# Refining a Minibinder Against A9BAB2

The target is the protein with UniProt accession A9BAB2.

Target sequence: MRQRLTVSESKAIFHKEFPFVVPAVYRRLVDELIVELNLLKNQERFVADGVFAIGLTSIFLDFTKGYKPENQKGILLEAICKCTGFSASNLEQIALEAKKLANGLNTNEIKSLITDNNRDEKESTYKLINKNNHYSRIIAIGIYKLVDMQSNGFNKEEATENSYLDLVNNFGYTKERVEKDVNLYKSSLDKIEKALELIEMNIKDEKRRNKERVSRTKPGQ

Starting binder: SDEELRQRAESLKESGQFDQARDIFSRVVQRYPDHAKAWRELGRTLQEMGDYQRAVDSFRQAISMNPEDVDAYKRMAESLRRMGQYWEAIEMYWRALEINPDDEQIYRALEEAYRLYMEK

Modelled complex:
Amino acid sequence: MRQRLTVSESKAIFHKEFPFVVPAVYRRLVDELIVELNLLKNQERFVADGVFAIGLTSIFLDFTKGYKPENQKGILLEAICKCTGFSASNLEQIALEAKKLANGLNTNEIKSLITDNNRDEKESTYKLINKNNHYSRIIAIGIYKLVDMQSNGFNKEEATENSYLDLVNNFGYTKERVEKDVNLYKSSLDKIEKALELIEMNIKDEKRRNKERVSRTKPGQ
Amino acid sequence: SDEELRQRAESLKESGQFDQARDIFSRVVQRYPDHAKAWRELGRTLQEMGDYQRAVDSFRQAISMNPEDVDAYKRMAESLRRMGQYWEAIEMYWRALEINPDDEQIYRALEEAYRLYMEK
Repeated sequence: MRQRLTVSESKAIFHKEFPFVVPAVYRRLVDELIVELNLLKNQERFVADGVFAIGLTSIFLDFTKGYKPENQKGILLEAICKCTGFSASNLEQIALEAKKLANGLNTNEIKSLITDNNRDEKESTYKLINKNNHYSRIIAIGIYKLVDMQSNGFNKEEATENSYLDLVNNFGYTKERVEKDVNLYKSSLDKIEKALELIEMNIKDEKRRNKERVSRTKPGQ
Repeated sequence: SDEELRQRAESLKESGQFDQARDIFSRVVQRYPDHAKAWRELGRTLQEMGDYQRAVDSFRQAISMNPEDVDAYKRMAESLRRMGQYWEAIEMYWRALEINPDDEQIYRALEEAYRLYMEK
């Protein structure tokens, strides 16, 4: 059965599943995830793995830290996933299991975990990487977050911001490509954080100005 | 008059005489460097000629003077894509969507640009 959706069809489903207003500062995040997930779902052999699940859930959490109201974040992620043919709860479970597998491991131990694609059938659903998946920016962020989340403990002095690049060849990708995509991610995250700070400052200034106007204006003057 | 000259360049462009249209539009933007529409038409002419880098430069000028010109963003993105600058094309398509948020044509172009970016 063919499940190829256009972006317009996915967005129609999204608005049905998320019947709230997406604030302008988050609109590109939502639309970009829909485009990228739709593209990945249309790949004939794509299978969500641990690195992809970590990447997607981390991207969403990092970019939506300031999202209001808080109770809509889960619904938002569910709508993004559902409209592109994914299950948010399934992806969150895959990410959790992948984090458990990598917990407390050093870079060499993670390399061994990544290259162990001969696990029994019991573990196939929760593979850290499916080598048949095409590269995507989401996978690049997954690689980055896998190492970043393991920053505690072993060899702290040797851990650097770029330690994730040591794993890249084990995934079959180039360091230059992954580094470019991680840097684009960091830049985008910095931009949204600055936009949120400006929005917060404007709200505080408007509240202060309103209090000053009300205190100066008296009935009957 | 510059309006008559610009109209002649449009007619030349539509008849496929791109070299002549380019020369006229180039003179218009040289004399009137703040003429947003003339920059956009120069960019479109250069794009038809396959001169994608100069097309991008012309569209950037048009955008600097009219940041709401959806066509200039879309065409700049197309030229960037033709040069293999896929991420830059993606950024211009997103700028066009900030202006026209539900343009299906732009989303189709975005999907193709992301596909090319992922493959390269």

All structures and outcomes here are computed predictions rather than measurements, and real binding may differ.

## Trial 1

Q: Does the R6Y, M118W, K120E variant hold the target more tightly than the starting binder?

A: Seemingly not; its predicted grip stays similar, and the starting binder remains the incumbent. In binder helix 7, Met118 rests against target Glu36, Leu39 and Ser136, whereas the bulkier Trp118 meets target Leu39, Leu40 and His134. At the binder's tail, Glu120 forms a salt bridge to target Arg177, replacing a backbone hydrogen bond. Binder position 6, in helix 1, has no lasting contact either way. Binder Tyr107 and Tyr114 lose hydrogen bonds to target Asp31 and Glu32, which may offset any gains.

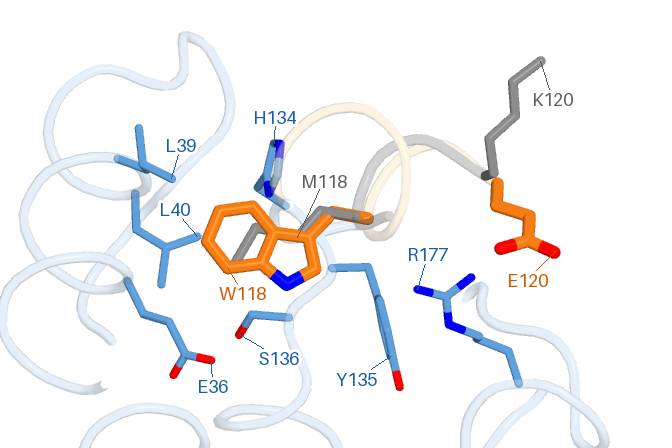
M118W and K120E, with old side chains gray, new ones orange, and target residues including Leu39, His134 and Arg177 blue. The close-ups each come from a single predicted structure, whose polar contacts are dashed; the text counts only contacts that most of the models share.

## Trial 2

Q: What is the expected binding outcome of E104Q?

A: Probably greatly diminished binding, so the incumbent stays. Binder Glu104, in helix 7, only grazes target Ser8, yet with glutamine the binder cannot be placed reliably. The negative charge may matter, but so light a contact does not explain the loss.

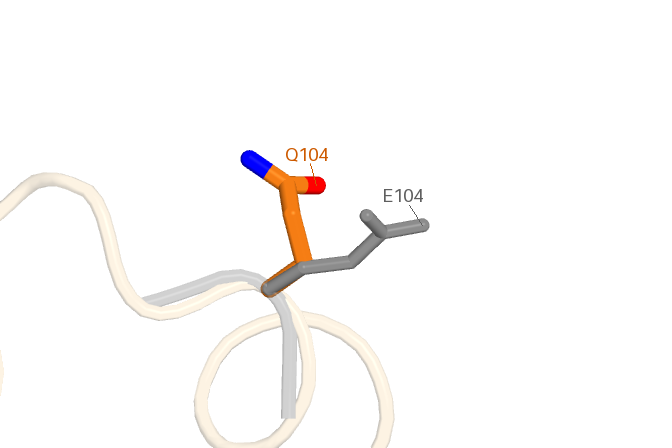
E104Q, with the old binder overlaid on the new pose and no target residue near enough to draw.

## Trial 3

Q: Would you estimate that E98Y with M118Y improves, impairs or maintains binding?

A: The pair likely maintains predicted binding, and neither substitution is kept. In binder helix 6, Tyr98 gains packing and a backbone hydrogen bond with target Arg28, where Glu98 has no stable partner. Binder Tyr118 leaves methionine's site for target Leu40, Gln43, Phe46 and His134, with a backbone hydrogen bond to target Arg45. The binder docks differently, so this says little about tyrosine in the original pose.

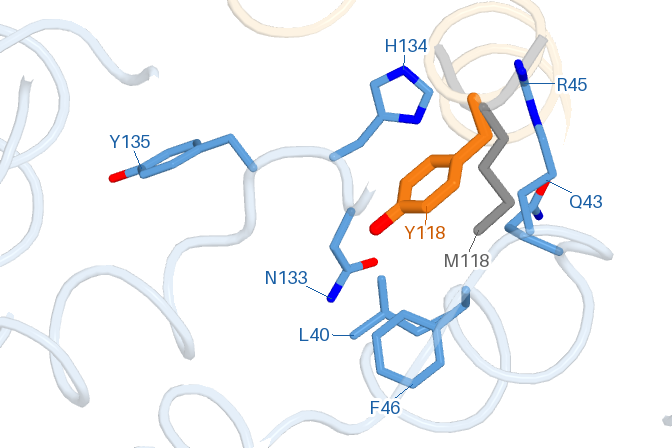
M118Y beside target Leu40, Gln43, Arg45, Phe46 and His134, with the old binder overlaid on the new pose.

## Trial 4

Q: Does M118Q impair binding to the target?

A: No, it improves predicted binding and gives a new incumbent. Binder Gln118 trades methionine's packing for light contact with target Glu36, Leu39, Leu40, His134, Tyr135, Ser136 and Arg177, while binder Arg115 eases away from target Leu39. Much of this patch is polar, so an amide may suit it better than methionine does.

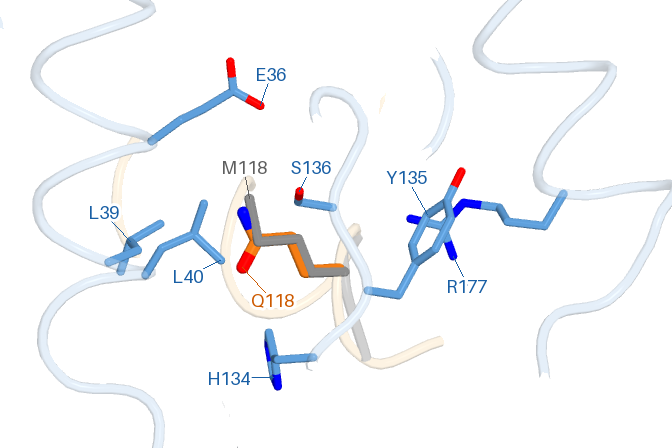
M118Q among target residues including Glu36, Leu39, Ser136 and Arg177.

## Trial 5

Q: Could you tell me whether W87Q with Y107E is likely to hurt the interaction?

A: Yes, it is predicted to hurt badly, and the incumbent stands. In binder helix 6, Trp87 lies against target Arg137 and Leu184; Gln87 instead hydrogen-bonds to target Lys180 and Asp181. In helix 7, binder Tyr107 covers target Val7, Lys11 and Val35 and hydrogen-bonds to Lys11 and Asp31; Glu107 offers only a salt bridge to that lysine. The pose shifts, bringing binder Arg95 near the similarly charged target Lys191. Lost aromatic packing is a plausible cause, though neither substitution can be blamed alone.

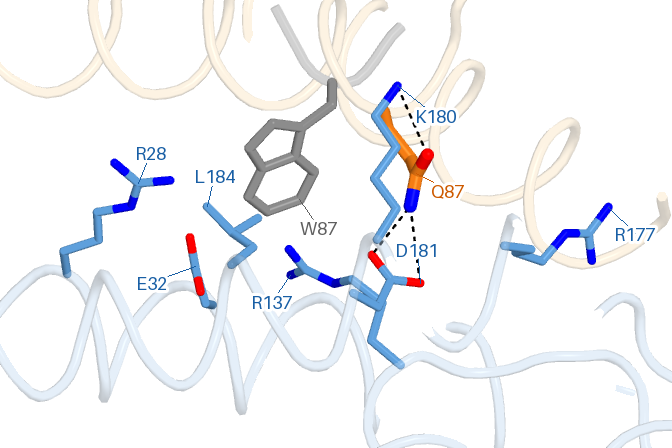
W87Q near target Arg137, Lys180, Asp181 and Leu184.

## Trial 6

Q: Is the W94Q, R115Y variant a stronger binder than the incumbent?

A: No, it is predicted to be far weaker and is dropped. Binder Trp94, in helix 6, spreads over target Arg28, Asp31 and Glu32, while binder Arg115, in helix 7, just brushes target Leu39. The variant has no dependable docking arrangement. Losing the broad indole ring seems the likelier cause, but the two changes are not separated.

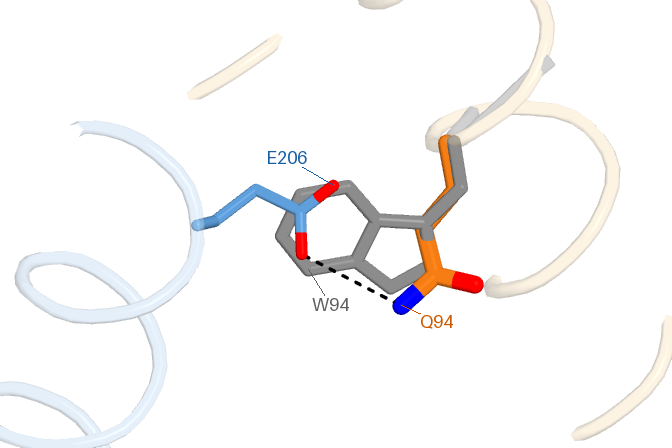
W94Q with target Glu206, the old binder overlaid on the new pose.

## Trial 7

Q: Does the R115W, Q118Y variant hold on to the target more tightly?

A: Seemingly yes; its modelled grip tightens, and it becomes the incumbent. Binder Trp115 settles against target Leu39, which arginine only skims. Binder Tyr118 replaces glutamine's glancing contacts with packing against target Leu39, Tyr135, Ser136 and Arg137. It also hydrogen-bonds to target Glu36 and the Arg137 backbone, and through its own backbone to target Arg177. A ring tipped with a hydroxyl plausibly suits this mixed surface, although the credit belongs to the pair.

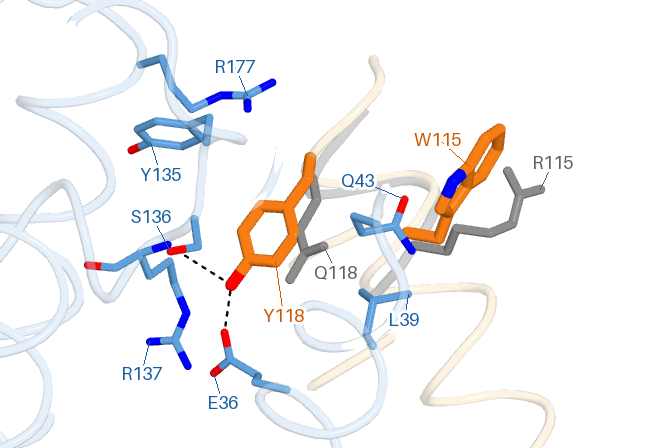
Q118Y and R115W with target Glu36, Leu39, Tyr135, Arg137 and Arg177.

## Trial 8

Q: What binding outcome do you expect from W87I, E91L and W115H together?

A: Probably much poorer binding, by the prediction, so none is adopted. In the incumbent, Trp87 contacts target Arg137 and Leu184, Glu91 in helix 6 forms a salt bridge with target Arg28, and Trp115 touches target Leu39. No trustworthy pose emerges for the variant. Leucine cannot form that bridge and both tryptophans give way to smaller residues, so any of the three could contribute.

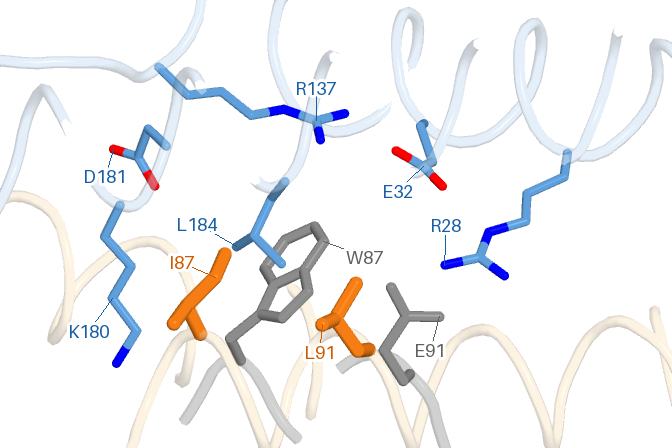
W87I and E91L with target Arg28, Arg137 and Leu184.

## Trial 9

Q: Do R6Y, W87Y, R108Q, W115Q and K120E together improve, impair or maintain binding?

A: They likely improve predicted binding slightly, and all five enter the incumbent. Binder Tyr87 keeps tryptophan's contact with target Leu184 but not Arg137, and binder Gln115 still leans on target Leu39. Binder Glu120 forms a salt bridge with target Arg177, which Lys120 hardly reaches. Binder positions 6 and 108 have no regular partner before or after. The charge pairing may help, but it also appears in trial 1 without a net gain.

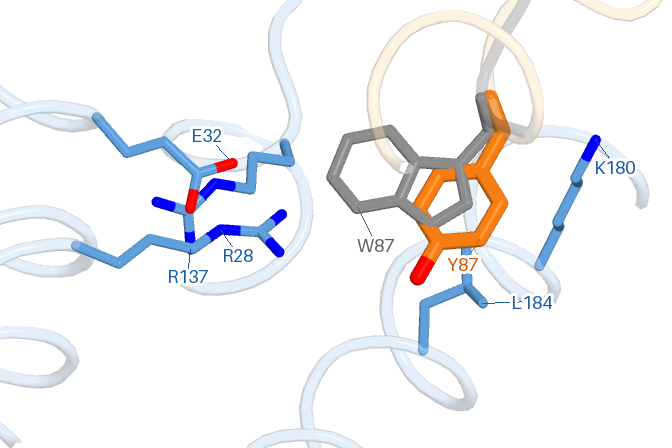
W87Y near target Arg137, Lys180 and Leu184.

## Trial 10

Q: Does Y107D impair binding?

A: Yes, predicted binding is impaired, and tyrosine stays. Binder Asp107 touches target Val7 and forms a salt bridge with Lys11, but loses tyrosine's packing against target Lys11 and Val35 and its hydrogen bond to Asp31. Binder Glu111 gains contacts with target Asn38 and Leu39, apparently too little to make up for the ring.

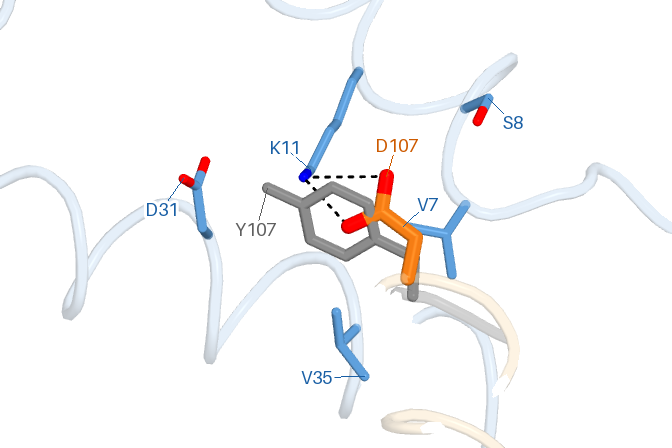
Y107D among target Val7, Lys11, Asp31 and Val35.

## Trial 11

Q: Is R95A likely to hurt the interaction?

A: No, it is predicted to help a little, and it joins the incumbent. Neither arginine nor alanine at this site in binder helix 6 makes a persistent contact with the target, so the contacts leave the small gain unexplained.

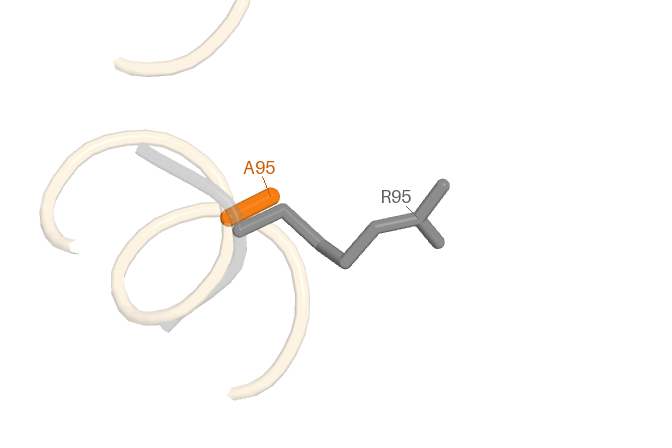
R95A, with no target residue near enough to draw.

## Trial 12

Q: Is the Y107N variant a stronger binder than the incumbent?

A: No, it is computed to be far weaker and is set aside. Binder Tyr107 lies across target Val7, Lys11 and Val35 and hydrogen-bonds to that lysine; with asparagine, the binder's placement becomes uncertain. Asparagine lacks both the ring's nonpolar surface and aspartate's charge, which may explain a steeper fall than in trial 10.

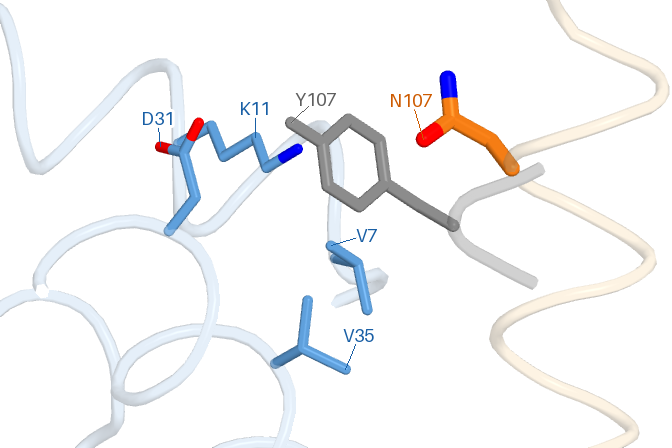
Y107N with target Val7, Lys11, Asp31 and Val35.

## Trial 13

Q: Does the R82E, M83E, A95R variant grip the target more tightly?

A: Seemingly not; its predicted grip stays similar, so the incumbent remains. Binder positions 82 and 83, in helix 5, and position 95 lack consistent target contacts before and after, though binder Tyr107 loses its packing against target Lys11. Arginine returns to position 95 here without clear cost, which cautions against reading much into alanine's advantage.

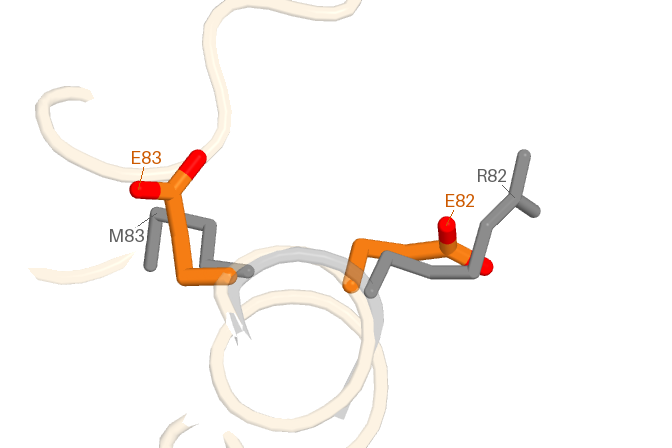
R82E and M83E, with no target residue within drawing range.

## Trial 14

Q: What is the expected outcome of Y87W, Y107L and L110V?

A: Probably about the same binding in the model, and the incumbent is retained. Binder Trp87 regains target Arg137 alongside Leu184. Binder Leu107 still touches target Val7 and Lys11 but gives up Val35 and the hydrogen bond. Nearby in helix 7, binder Val110 presses on target Val35, which Leu110 only grazes. Nonpolar residues may thus share tyrosine's job, although leucine is not tested alone.

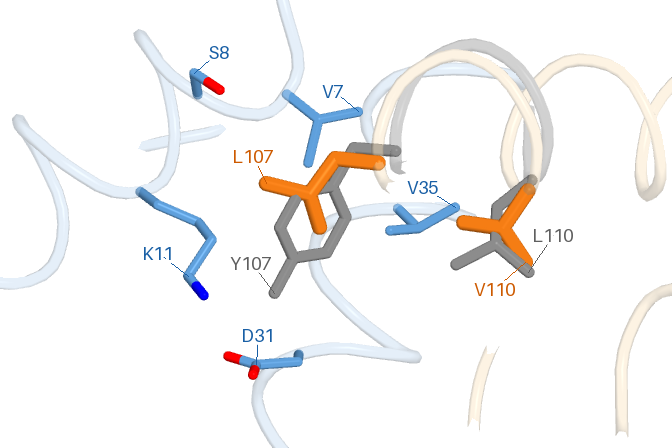
Y107L and L110V with target Val7, Lys11 and Val35.

## What the target wants

The best design is the incumbent from trial 11, which has a confidently modelled interface and is predicted to bind far better than the start. Relative to that start, it carries R6Y, W87Y, R95A, R108Q, R115Q, M118Y and K120E.

Final binder: SDEELYQRAESLKESGQFDQARDIFSRVVQRYPDHAKAWRELGRTLQEMGDYQRAVDSFRQAISMNPEDVDAYKRMAESLRRMGQYYEAIEMYWAALEINPDDEQIYQALEEAYQLYYEE

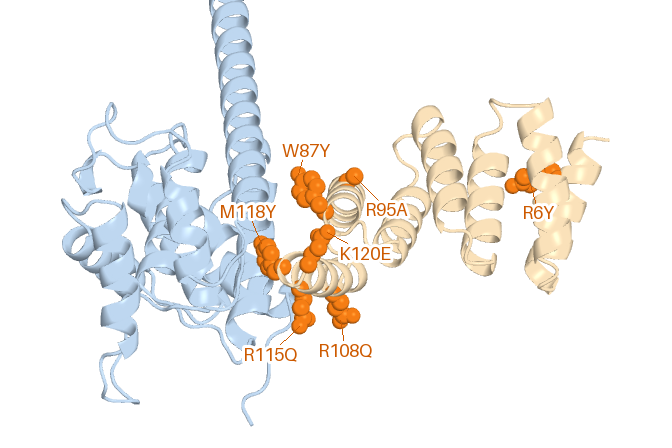
The final complex, with the target pale blue, the binder pale orange and side chains that differ from the start as orange spheres.

The predictions favor an aromatic face on binder helices 6 and 7. Trp94 covers target Arg28, Asp31 and Glu32, while position 87 accepts tyrosine or tryptophan against target Leu184. Position 107 appears to need nonpolar bulk against target Val7 and Lys11, with target Val35 also covered. Binder Tyr114, Tyr117 and Tyr118 combine packing with hydrogen bonds to target Glu32, Asp181 and Glu36, respectively. Position 115 seems more permissive, meeting target Leu39 with either tryptophan or glutamine.

Around this face, the predictions favor acidic side chains. Binder Glu91, Asp102 and Glu111 pair with target Arg28, Lys11 and Arg4, and binder Glu104 hydrogen-bonds to target Ser8.

The clearest changes to avoid in the binder are glutamine at 104 and small polar residues at 107. The predictions also disfavor removing the rings at 87 and 94 or the charge at 91, though that evidence comes only from combined substitutions.